# Designing a nanobody against a CdiI immunity protein

An aspartate gives this binding site its character, placing a negative charge in a loop directly after a histidine and a glutamine. Nearby helices add small residues and hydrophobic side chains. The target was a CdiI immunity protein domain-containing protein from Nocardioides, and the binder was a nanobody (VHH).

Target sequence: METRALRHFMGAYLHQDFDLVGSVEDNLALFVRQSPALAAALSDEVADLLAHPFTDGELERLLDEMGCEASPPVGKTYRDWLTQIADRVRRTTA

Starting nanobody: QVQLVESGGGLVQAGGSLRLSCAASGSISSINSMGWYRQAPGKQRELVATILPGVTLVYADSVKGRFTISRDNAKNTVYLQMNSLKPEDTAVYYCRHRDYAPGTAEDYWGQGTQVTVSS

A model of the two together, with the target as the first chain:
């Protein structure tokens, strides 16, 4: 399971100061602009990750270990949130 | 385990310019930020400018268009070019280096350098 793009986005963009840039969506747009080839791989990496039967708690732990300091919006699971991130990347890099 | 050496402060008349430098040494994380904060007497320390991972520049609104932050990665040195200085810019300027790691971030601060802008 390849997670290079996912780890980079979580650690280098969604770090402890991500909100100095803005929202998670603002940080994602910045990632796509600054590293388009790596960002293009993100949607497939998320799809591969979500093909595993991880619980939401396991997904949270995985993202935390990658350096993610952001959380899903209230009422959304990590699975839903990652799906939204992948969909947005796919629309902006395709 | 990061040491910071600041230079470039001083006294300058309003409208003048100064250039601050901050060199980092030691064990530097691959994911880090470097920047400048300032603290005026009786006020809280506030962000002036920082370079985030991915070479993203963030400026306080009060300094946009007047201050420019830059970084020389080969020297692990961050610079703050301060133009069109105002008396309101008078403060102690602190270099900040922040290392990011999963679940934690470590801050390193310089000793500070005084900038005084006379009218």
């Amino acid at each position: 399971m390849e997670t290079r793009a996912l780890r980079h986005f979580m650690g280098a963009y969604l770090h402890q100061d991500f909100d100095l840039v803005g929202s998670v969506e603002d940080n994602l747009a910045l990632f796509v602009r600054q590293s388009p080839a790596l960002a293009a791989a993100l949607s497939d990496e998320v799809a591969d990750l979500l093909a595993h039967p991880f619980t939401d708690g396991e997904l949270e732990r995985l993202l935390d270990e990658m350096g993610c300091e952001a959380s899903p919006p209230v009422g959304k699971t990590y699975r839903d949130w990652l799906t939204q991130i992948a969909d947005r990347v796919r629309r902006t890099t395709a | 385990q990061v040491q910071l050496v600041e230079s470039g402060g001083g006294l300058v008349q309003a409208g003048g310019s100064l250039r601050l430098s901050c060199a980092a040494s030691g064990s530097i994380s691959s994911i880090n930020s470097m920047g400048w904060y300032r603290q005026a007497p009786g006020k809280q320390r506030e962000l002036v400018a920082t370079i985030l991972p991915g070479v993203t520049l963030v400026y306080a609104d009060s300094v946009k268009g007047r201050f420019t932050i830059s970084r020389d990665n080969a020297k692990n040195t961050v610079y703050l070019q301060m133009n069109s200085l105002k008396p309101e810019d008078t403060a102690v300027y602190y270099c900040r280096h922040r290392d990011y790691a999963p679940g934690t971030a470590e801050d390193y601060w310089g000793q500070g350098t005084q900038v005084t802008v006379s009218s």

All structures here were modeled, so every effect on binding is a prediction rather than a measurement. Numbering runs sequentially along each chain, not by an antibody scheme.

At the start, Arg98 and Tyr100 in the nanobody's third binding loop, CDR3, met that aspartate, target Asp17. CDR2 lay against the target's helices, and Ile31 of CDR1 touched target Gly11. Each design made paired substitutions in the parent, the best design so far, and these were carried forward only where stated.

## Leucine in place of Ile31, serine in place of Thr104

The Leu31/Ser104 design was predicted to bind the target better than the starting nanobody. In CDR1, leucine kept the contact with target Gly11 and also reached Ala12. In CDR3, serine preserved the backbone hydrogen bond to target Gln16. Leucine branches farther from the backbone than isoleucine, which may suit these small helix residues, though neither substitution was tested alone. This design became the parent.

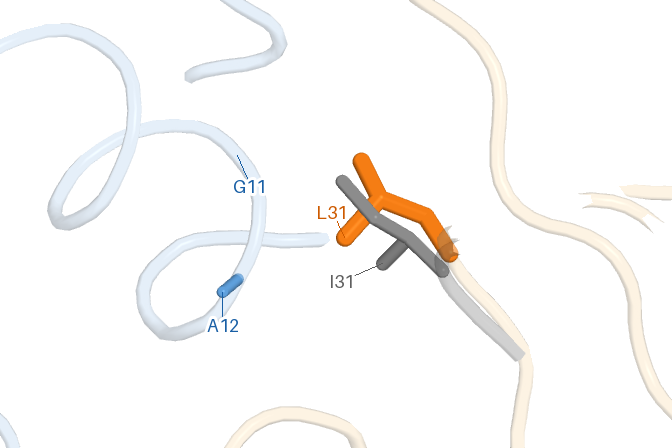
Leucine in place of Ile31 beside target Gly11 and Ala12, with the old side chain gray, the new one orange and target residues blue. Throughout, dashed lines are the polar contacts of just the one model drawn; the text goes by what most predictions agree on, which may be fewer bonds.

## Serine in place of Tyr100, arginine in place of Ala101

One would expect the Ser100/Arg101 design to bind far more weakly than the parent. Tyr100 had lain across target His15, Gln16 and Asp17 and hydrogen-bonded to the aspartate, while Ala101 had made a backbone hydrogen bond to target Gln16. The variant could not be placed reliably, plausibly because serine cannot cover the same surface as an aromatic ring.

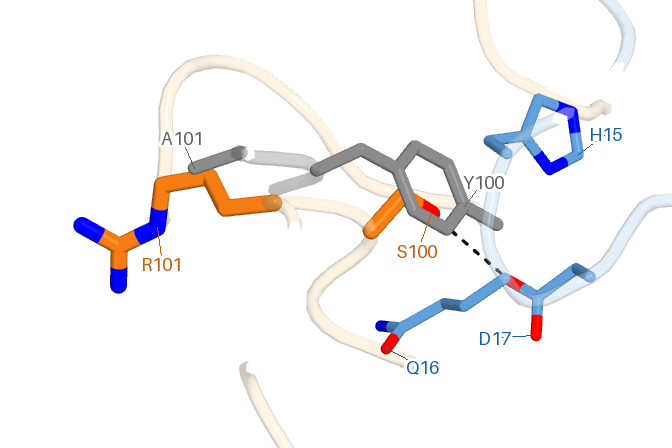
Serine and arginine in place of Tyr100 and Ala101, near target His15, Gln16 and Asp17.

## Tryptophan in place of both Leu52 and Arg96

The double tryptophan design's affinity was estimated to be far below the parent's. Leu52 in CDR2 had rested against target His15 and Leu20, whereas Arg96 in CDR3 had only grazed target Asp17. No dependable binding arrangement emerged, and either bulky ring may have crowded the interface.

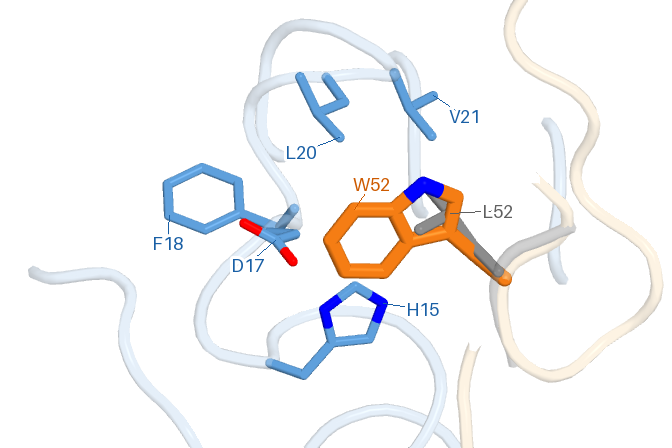
Tryptophan in place of Leu52, overlaid on the parent's pose near target His15 and Leu20.

## Arginine in place of Pro53, leucine in place of Ser104

With Arg53 and Leu104, the binder showed a large predicted loss in affinity. Pro53 in CDR2 had fitted against target Ala12 and His15, and Ser104 had made a backbone hydrogen bond to target Gln16. The new complex was too uncertain to read, but a long, charged arginine seemed a poor match for a compact proline's niche.

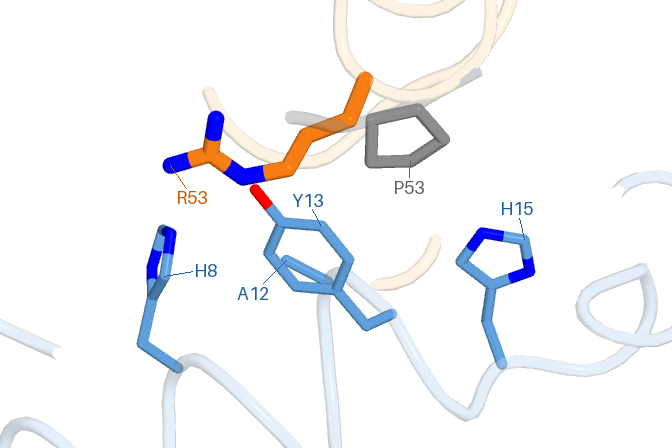
Arginine in place of Pro53, near target Ala12 and His15.

## Threonine in place of Leu31, phenylalanine in place of Thr56

The Thr31/Phe56 design bound far worse in the prediction. Threonine touched target Ala12 but no longer Gly11. In CDR2, phenylalanine retained target Leu30 and reached Val21, but gave up the hydrogen bond to Gln34. Binder Leu52 also lost target His15, and binder Pro53 lost target Ala12, suggesting that the added hydrophobic contact came with a poorer fit nearby.

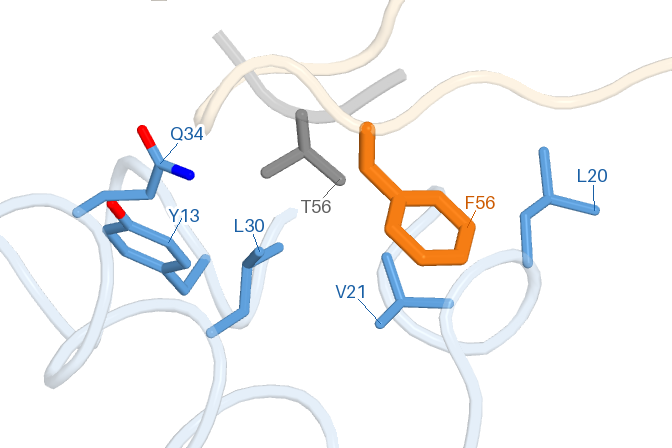
Phenylalanine in place of Thr56, near target Val21, Leu30 and Gln34.

## Tyrosine in place of Pro53, valine in place of Thr56

Much weaker binding than the parent's was expected of the Tyr53/Val56 design, whose position on the target remained unresolved. Tyrosine brought bulk where proline had met target Ala12 and His15. Valine resembles threonine in shape, but lacks a hydroxyl to offer target Gln34. Either change could have mattered.

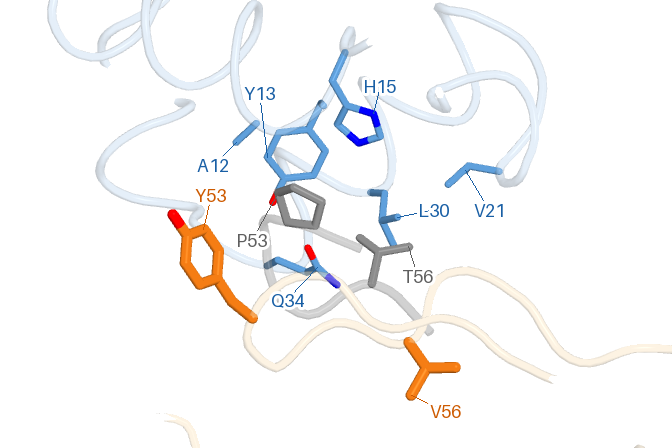
Tyrosine and valine in place of Pro53 and Thr56, overlaid on the parent's pose near target His15, Leu30 and Gln34.

## Aspartate in place of Leu31, glycine in place of Leu52

Estimated affinity for the Asp31/Gly52 design fell far below the parent's. Leu31 had covered target Gly11 and Ala12, and Leu52 had met target His15 and Leu20. No trustworthy complex was obtained. Exchanging one leucine for a charge and removing the other's side chain probably sacrificed hydrophobic packing.

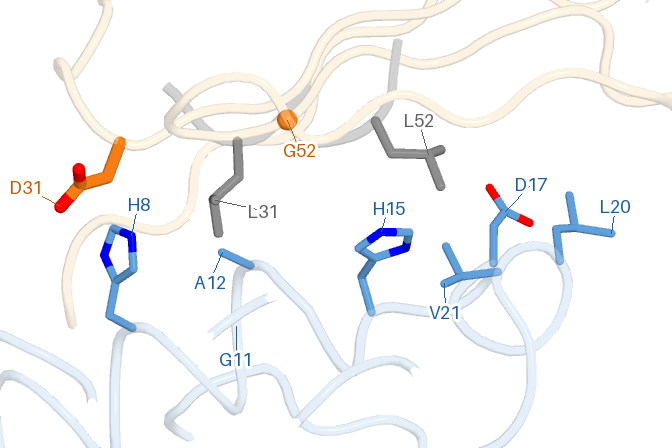
Aspartate and glycine in place of Leu31 and Leu52, near target Gly11, Ala12, His15 and Leu20.

## Methionine in place of Gly54, threonine in place of Pro102

With Met54 and Thr102, the binder gained predicted affinity over the parent. In CDR2, methionine kept the backbone hydrogen bond to target Gln34 and added packing against Tyr13, as suits a flexible, sulfur-containing chain beside an aromatic ring.

CDR3, meanwhile, gave up contacts. Pro102 had touched target Glu65 and Gly67, but threonine found no steady partner. Backbone hydrogen bonds from binder Ala101 and Ser104 to target Gln16, and from binder Gly103 to target Glu69, also disappeared. The new packing may have outweighed these losses, although the pair's effects were not separated. This design became the parent.

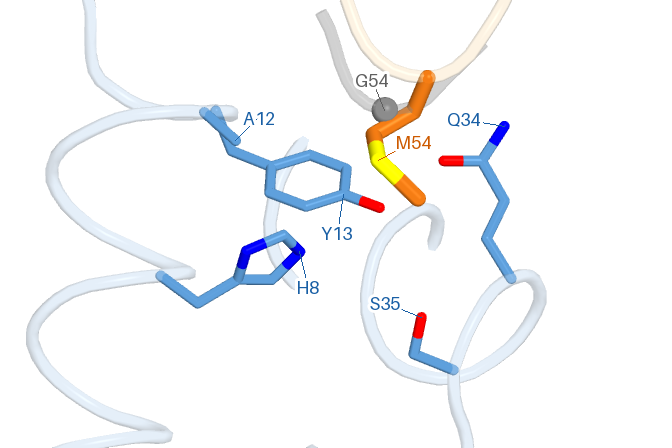
Methionine in place of Gly54, near target Tyr13 and Gln34.

## Tryptophan in place of Tyr100, arginine in place of Ser104

The Trp100/Arg104 design was predicted to bind far worse than the new parent, and its orientation was uncertain. Ser104 had only brushed target Gln16, whereas Tyr100 had spanned target His15 through Asp17. Tryptophan is larger and lacks tyrosine's hydroxyl, so aromatic character alone may not have sufficed.

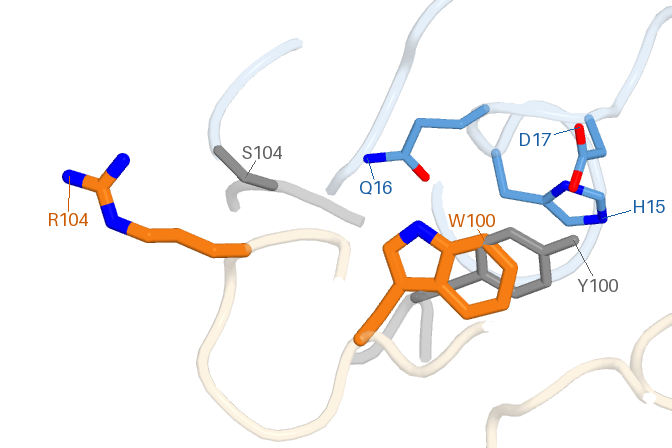
Tryptophan and arginine in place of Tyr100 and Ser104, overlaid on the parent's pose near target His15, Gln16 and Asp17.

## Histidine in place of Thr56, lysine in place of Tyr100

One would expect the His56/Lys100 design to bind much less tightly than the parent. Thr56 had rested on target Leu30, and Tyr100 on the target's aspartate loop. The model gave no reliable new contacts. Lysine could in principle pair with target Asp17, but would offer no flat ring for packing.

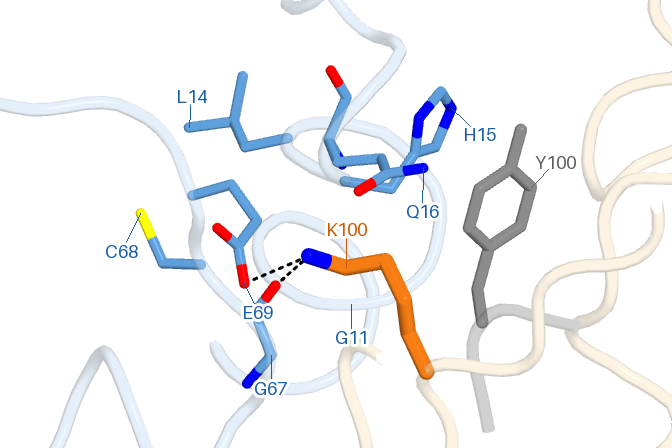
Lysine in place of Tyr100, near target His15, Gln16 and Glu69.

## Glycine in place of both Met54 and Ser104

The double glycine design's affinity was estimated to be much lower than the parent's. Gly54 only skimmed target Ala12, Tyr13 and Gln34, without methionine's packing or backbone hydrogen bond, and binder Val58 lost target Leu20. Position 104 stayed marginal at target Gln16. This supported a role for Met54, though extra flexibility in CDR3 could also have contributed.

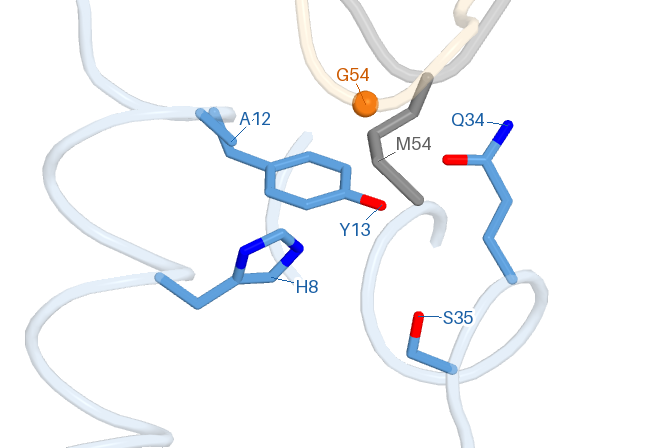
Glycine in place of Met54, near target Ala12, Tyr13 and Gln34.

## Glutamine in place of Leu31, histidine in place of Arg96

With Gln31 and His96, the binder lost predicted affinity. Polar glutamine scarcely met target Gly11 and Ala12, where leucine had packed. Arg96 formed a salt bridge with target Asp17 in this parent, but histidine, shorter and usually uncharged, held no steady contact. Both losses plausibly counted.

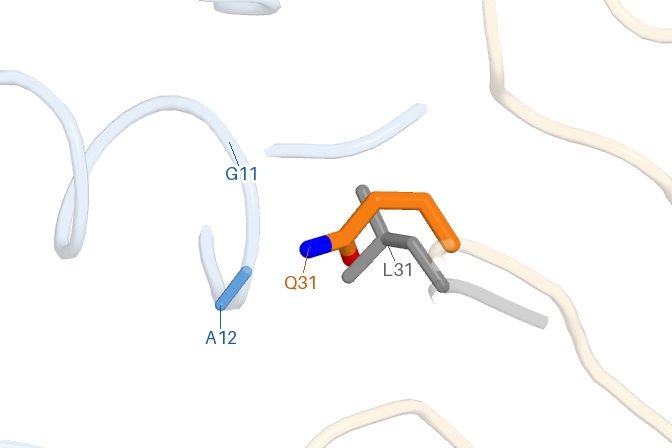
Glutamine in place of Leu31, near target Gly11 and Ala12.

## Valine in place of Leu31, glycine in place of Thr56

The prediction for the Val31/Gly56 design was far worse binding, with no well-defined complex. Both substitutions shortened residues that had touched the target's helices, Leu31 at target Gly11 and Ala12 and Thr56 at target Leu30. The replacements may simply have lacked the reach.

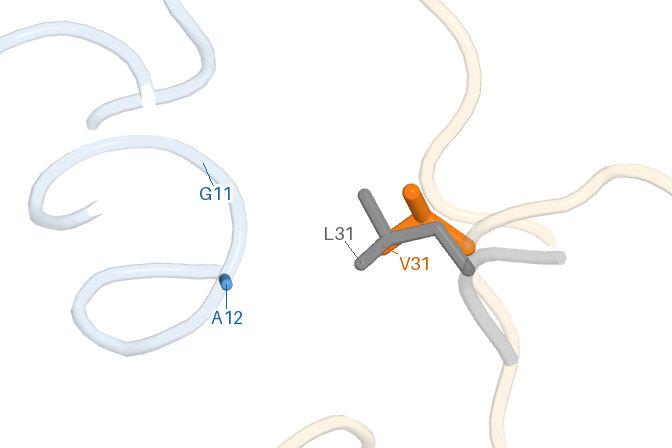
Valine in place of Leu31, near target Gly11 and Ala12.

## Lysine in place of Met54, glutamine in place of Ala105

The Lys54/Gln105 design was expected to bind more weakly than the parent. Lysine preserved both the packing against target Tyr13 and the backbone hydrogen bond to Gln34. In CDR3, Ala105 had sat against target Gln16, whereas glutamine only grazed that residue and target Glu69. The cost may have come from this looser fit or from lysine's charge in a packing role.

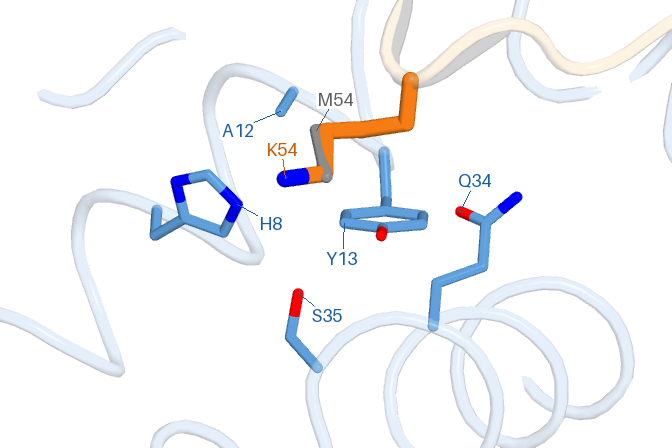
Lysine in place of Met54, near target Tyr13 and Gln34.

## Arginine in place of Gly103, proline in place of Ser104

The Arg103/Pro104 design's affinity was estimated to be close to the parent's. Gly103 had hardly reached target Glu69. Arginine formed salt bridges with target Asp64 and Glu69, hydrogen-bonded to the Asp64 backbone and lay against Gly67. Position 104 remained peripheral, while binder Tyr100 and Thr102 gained backbone hydrogen bonds to target Gln16. The contacts did not explain the lack of improvement, and the parent was retained.

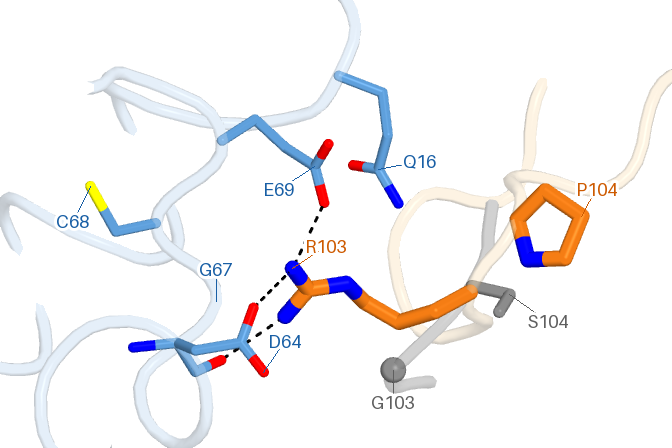
Arginine and proline in place of Gly103 and Ser104, near target Gln16, Asp64 and Glu69.

## Phenylalanine in place of Leu52, tyrosine in place of Pro53

With Phe52 and Tyr53, computed affinity dropped sharply, and the binder could not be positioned with confidence. Both original residues had touched target His15, with leucine also meeting target Leu20. Adjacent aromatic rings were perhaps too much for that space.

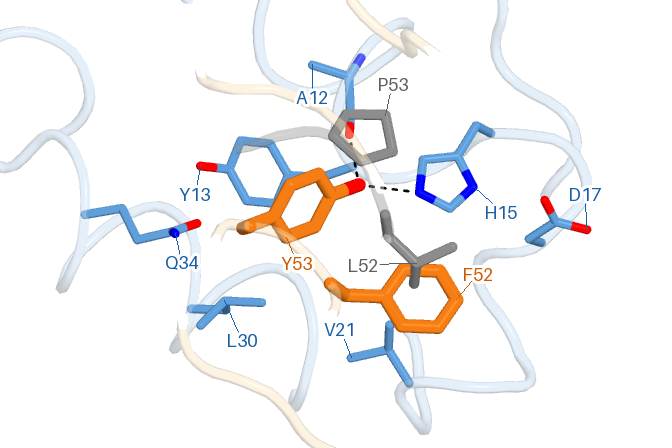
Phenylalanine and tyrosine in place of Leu52 and Pro53, near target Ala12, Tyr13 and His15.

## Proline in place of Leu52, asparagine in place of Gly103

The Pro52/Asn103 design was predicted to bind far worse than the parent and yielded no dependable interface. Gly103 had made only a glancing contact with target Glu69. The likelier cause was proline, which restricts the backbone and lacks leucine's reach toward target His15 and Leu20.

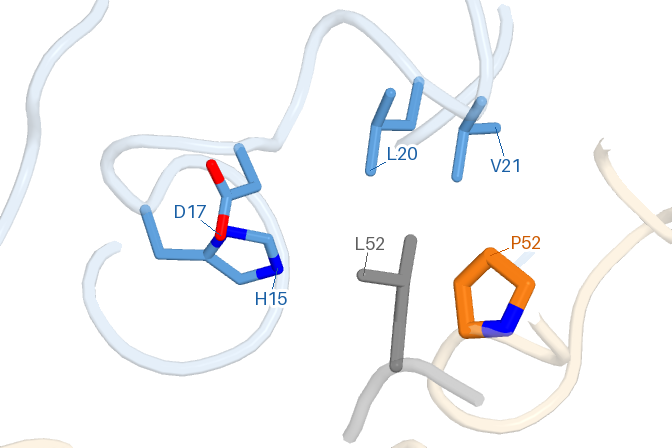
Proline in place of Leu52, near target His15 and Leu20.

## Serine in place of Met54, glutamine in place of Tyr100

One would expect far weaker binding from the Ser54/Gln100 design. Serine still touched target Tyr13, but its backbone bonded to that of target Ala12 instead of to Gln34. Glutamine kept target His15 and the hydrogen bond to Asp17, yet lost tyrosine's packing against Gln16 and Asp17. Packing also vanished between binder Leu52 and target Leu20, and between binder Arg98 and target Asp17. Hydrogen bonds apparently could not compensate.

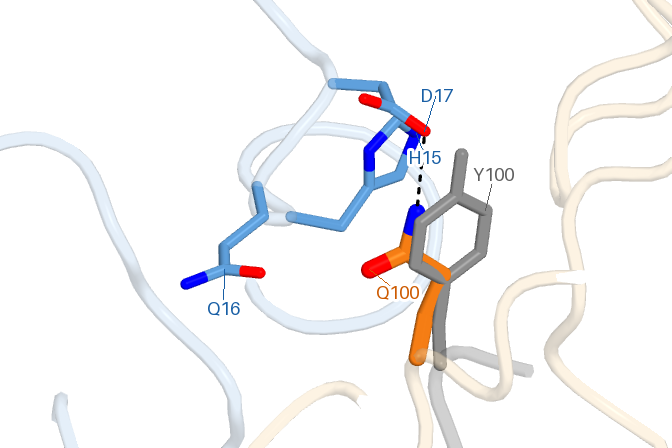
Glutamine in place of Tyr100, near target His15, Gln16 and Asp17.

## Tyrosine in place of both Thr56 and Arg98

The double tyrosine design's estimated affinity was far lower than the parent's. Tyr56 kept target Leu30 and added Val21. Tyr98 retained target Gln16 but lost arginine's packing and salt bridge with Asp17. Binder Val58 and Ala105 also lost target Leu20 and Gln16, respectively. Removing the charge pair probably hurt, though bulk at position 56 may have done so too.

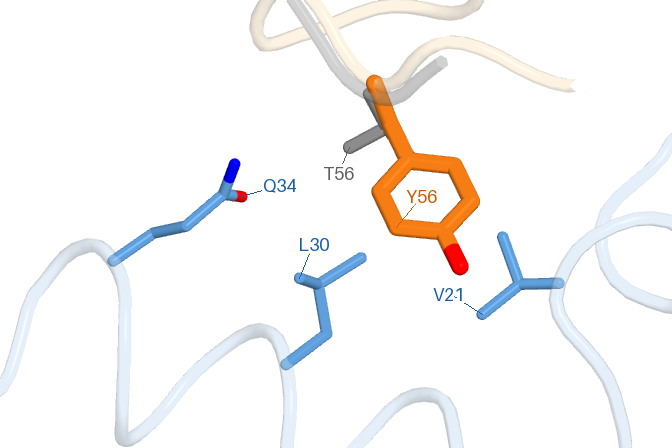
Tyrosine in place of Thr56, near target Val21, Leu30 and Gln34.

## The final design

The best design carried leucine in place of Ile31, methionine in place of Gly54, threonine in place of Pro102 and serine in place of Thr104. It was predicted to bind far better than the starting nanobody, with a confidently modeled interface.

Final sequence: QVQLVESGGGLVQAGGSLRLSCAASGSISSLNSMGWYRQAPGKQRELVATILPMVTLVYADSVKGRFTISRDNAKNTVYLQMNSLKPEDTAVYYCRHRDYATGSAEDYWGQGTQVTVSS

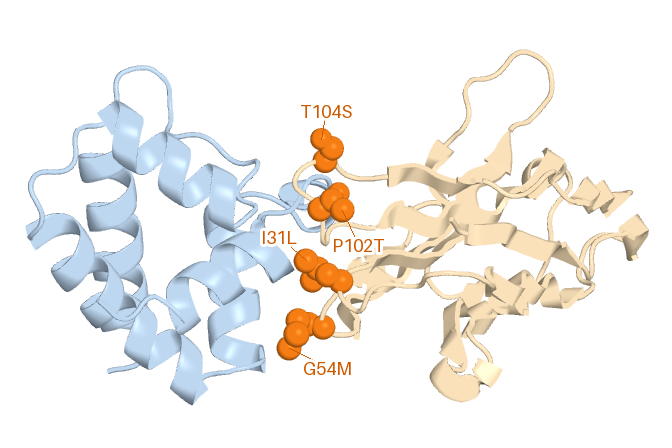
The final complex, with the target pale blue, the binder pale orange and side chains that differ from the start as orange spheres.

## What this target wants from a binder

Because substitutions came in pairs, preferences at single positions remain inferences. At the target's His15 to Asp17 loop, the predictions favored positive charge beside a ring that could also hydrogen-bond. Binder Arg96 and Arg98 supplied salt bridges to the aspartate, Tyr100 covered the loop, and small Ala105 fitted against target Gln16.

Along the helices, the predictions favored moderately sized, mostly nonpolar side chains: Leu31 against target Gly11 and Ala12, Met54 against target Tyr13, and Thr56 against target Leu30. Binder Leu52, Val58 and framework Leu47 gathered around target Leu20, while compact Pro53 joined Leu52 at target His15.

The predictions argued against aromatic bulk at binder positions 52, 53 and 56, shorter or polar residues at 31 and 54, and loss of either arginine. Every design that replaced Leu52, Pro53, Thr56 or Tyr100 fared far worse. Binder positions 102 to 104 accepted some changes, but extra salt bridges there brought no clear predicted gain, so preserving the central fit appeared to matter more than adding contacts at its edge.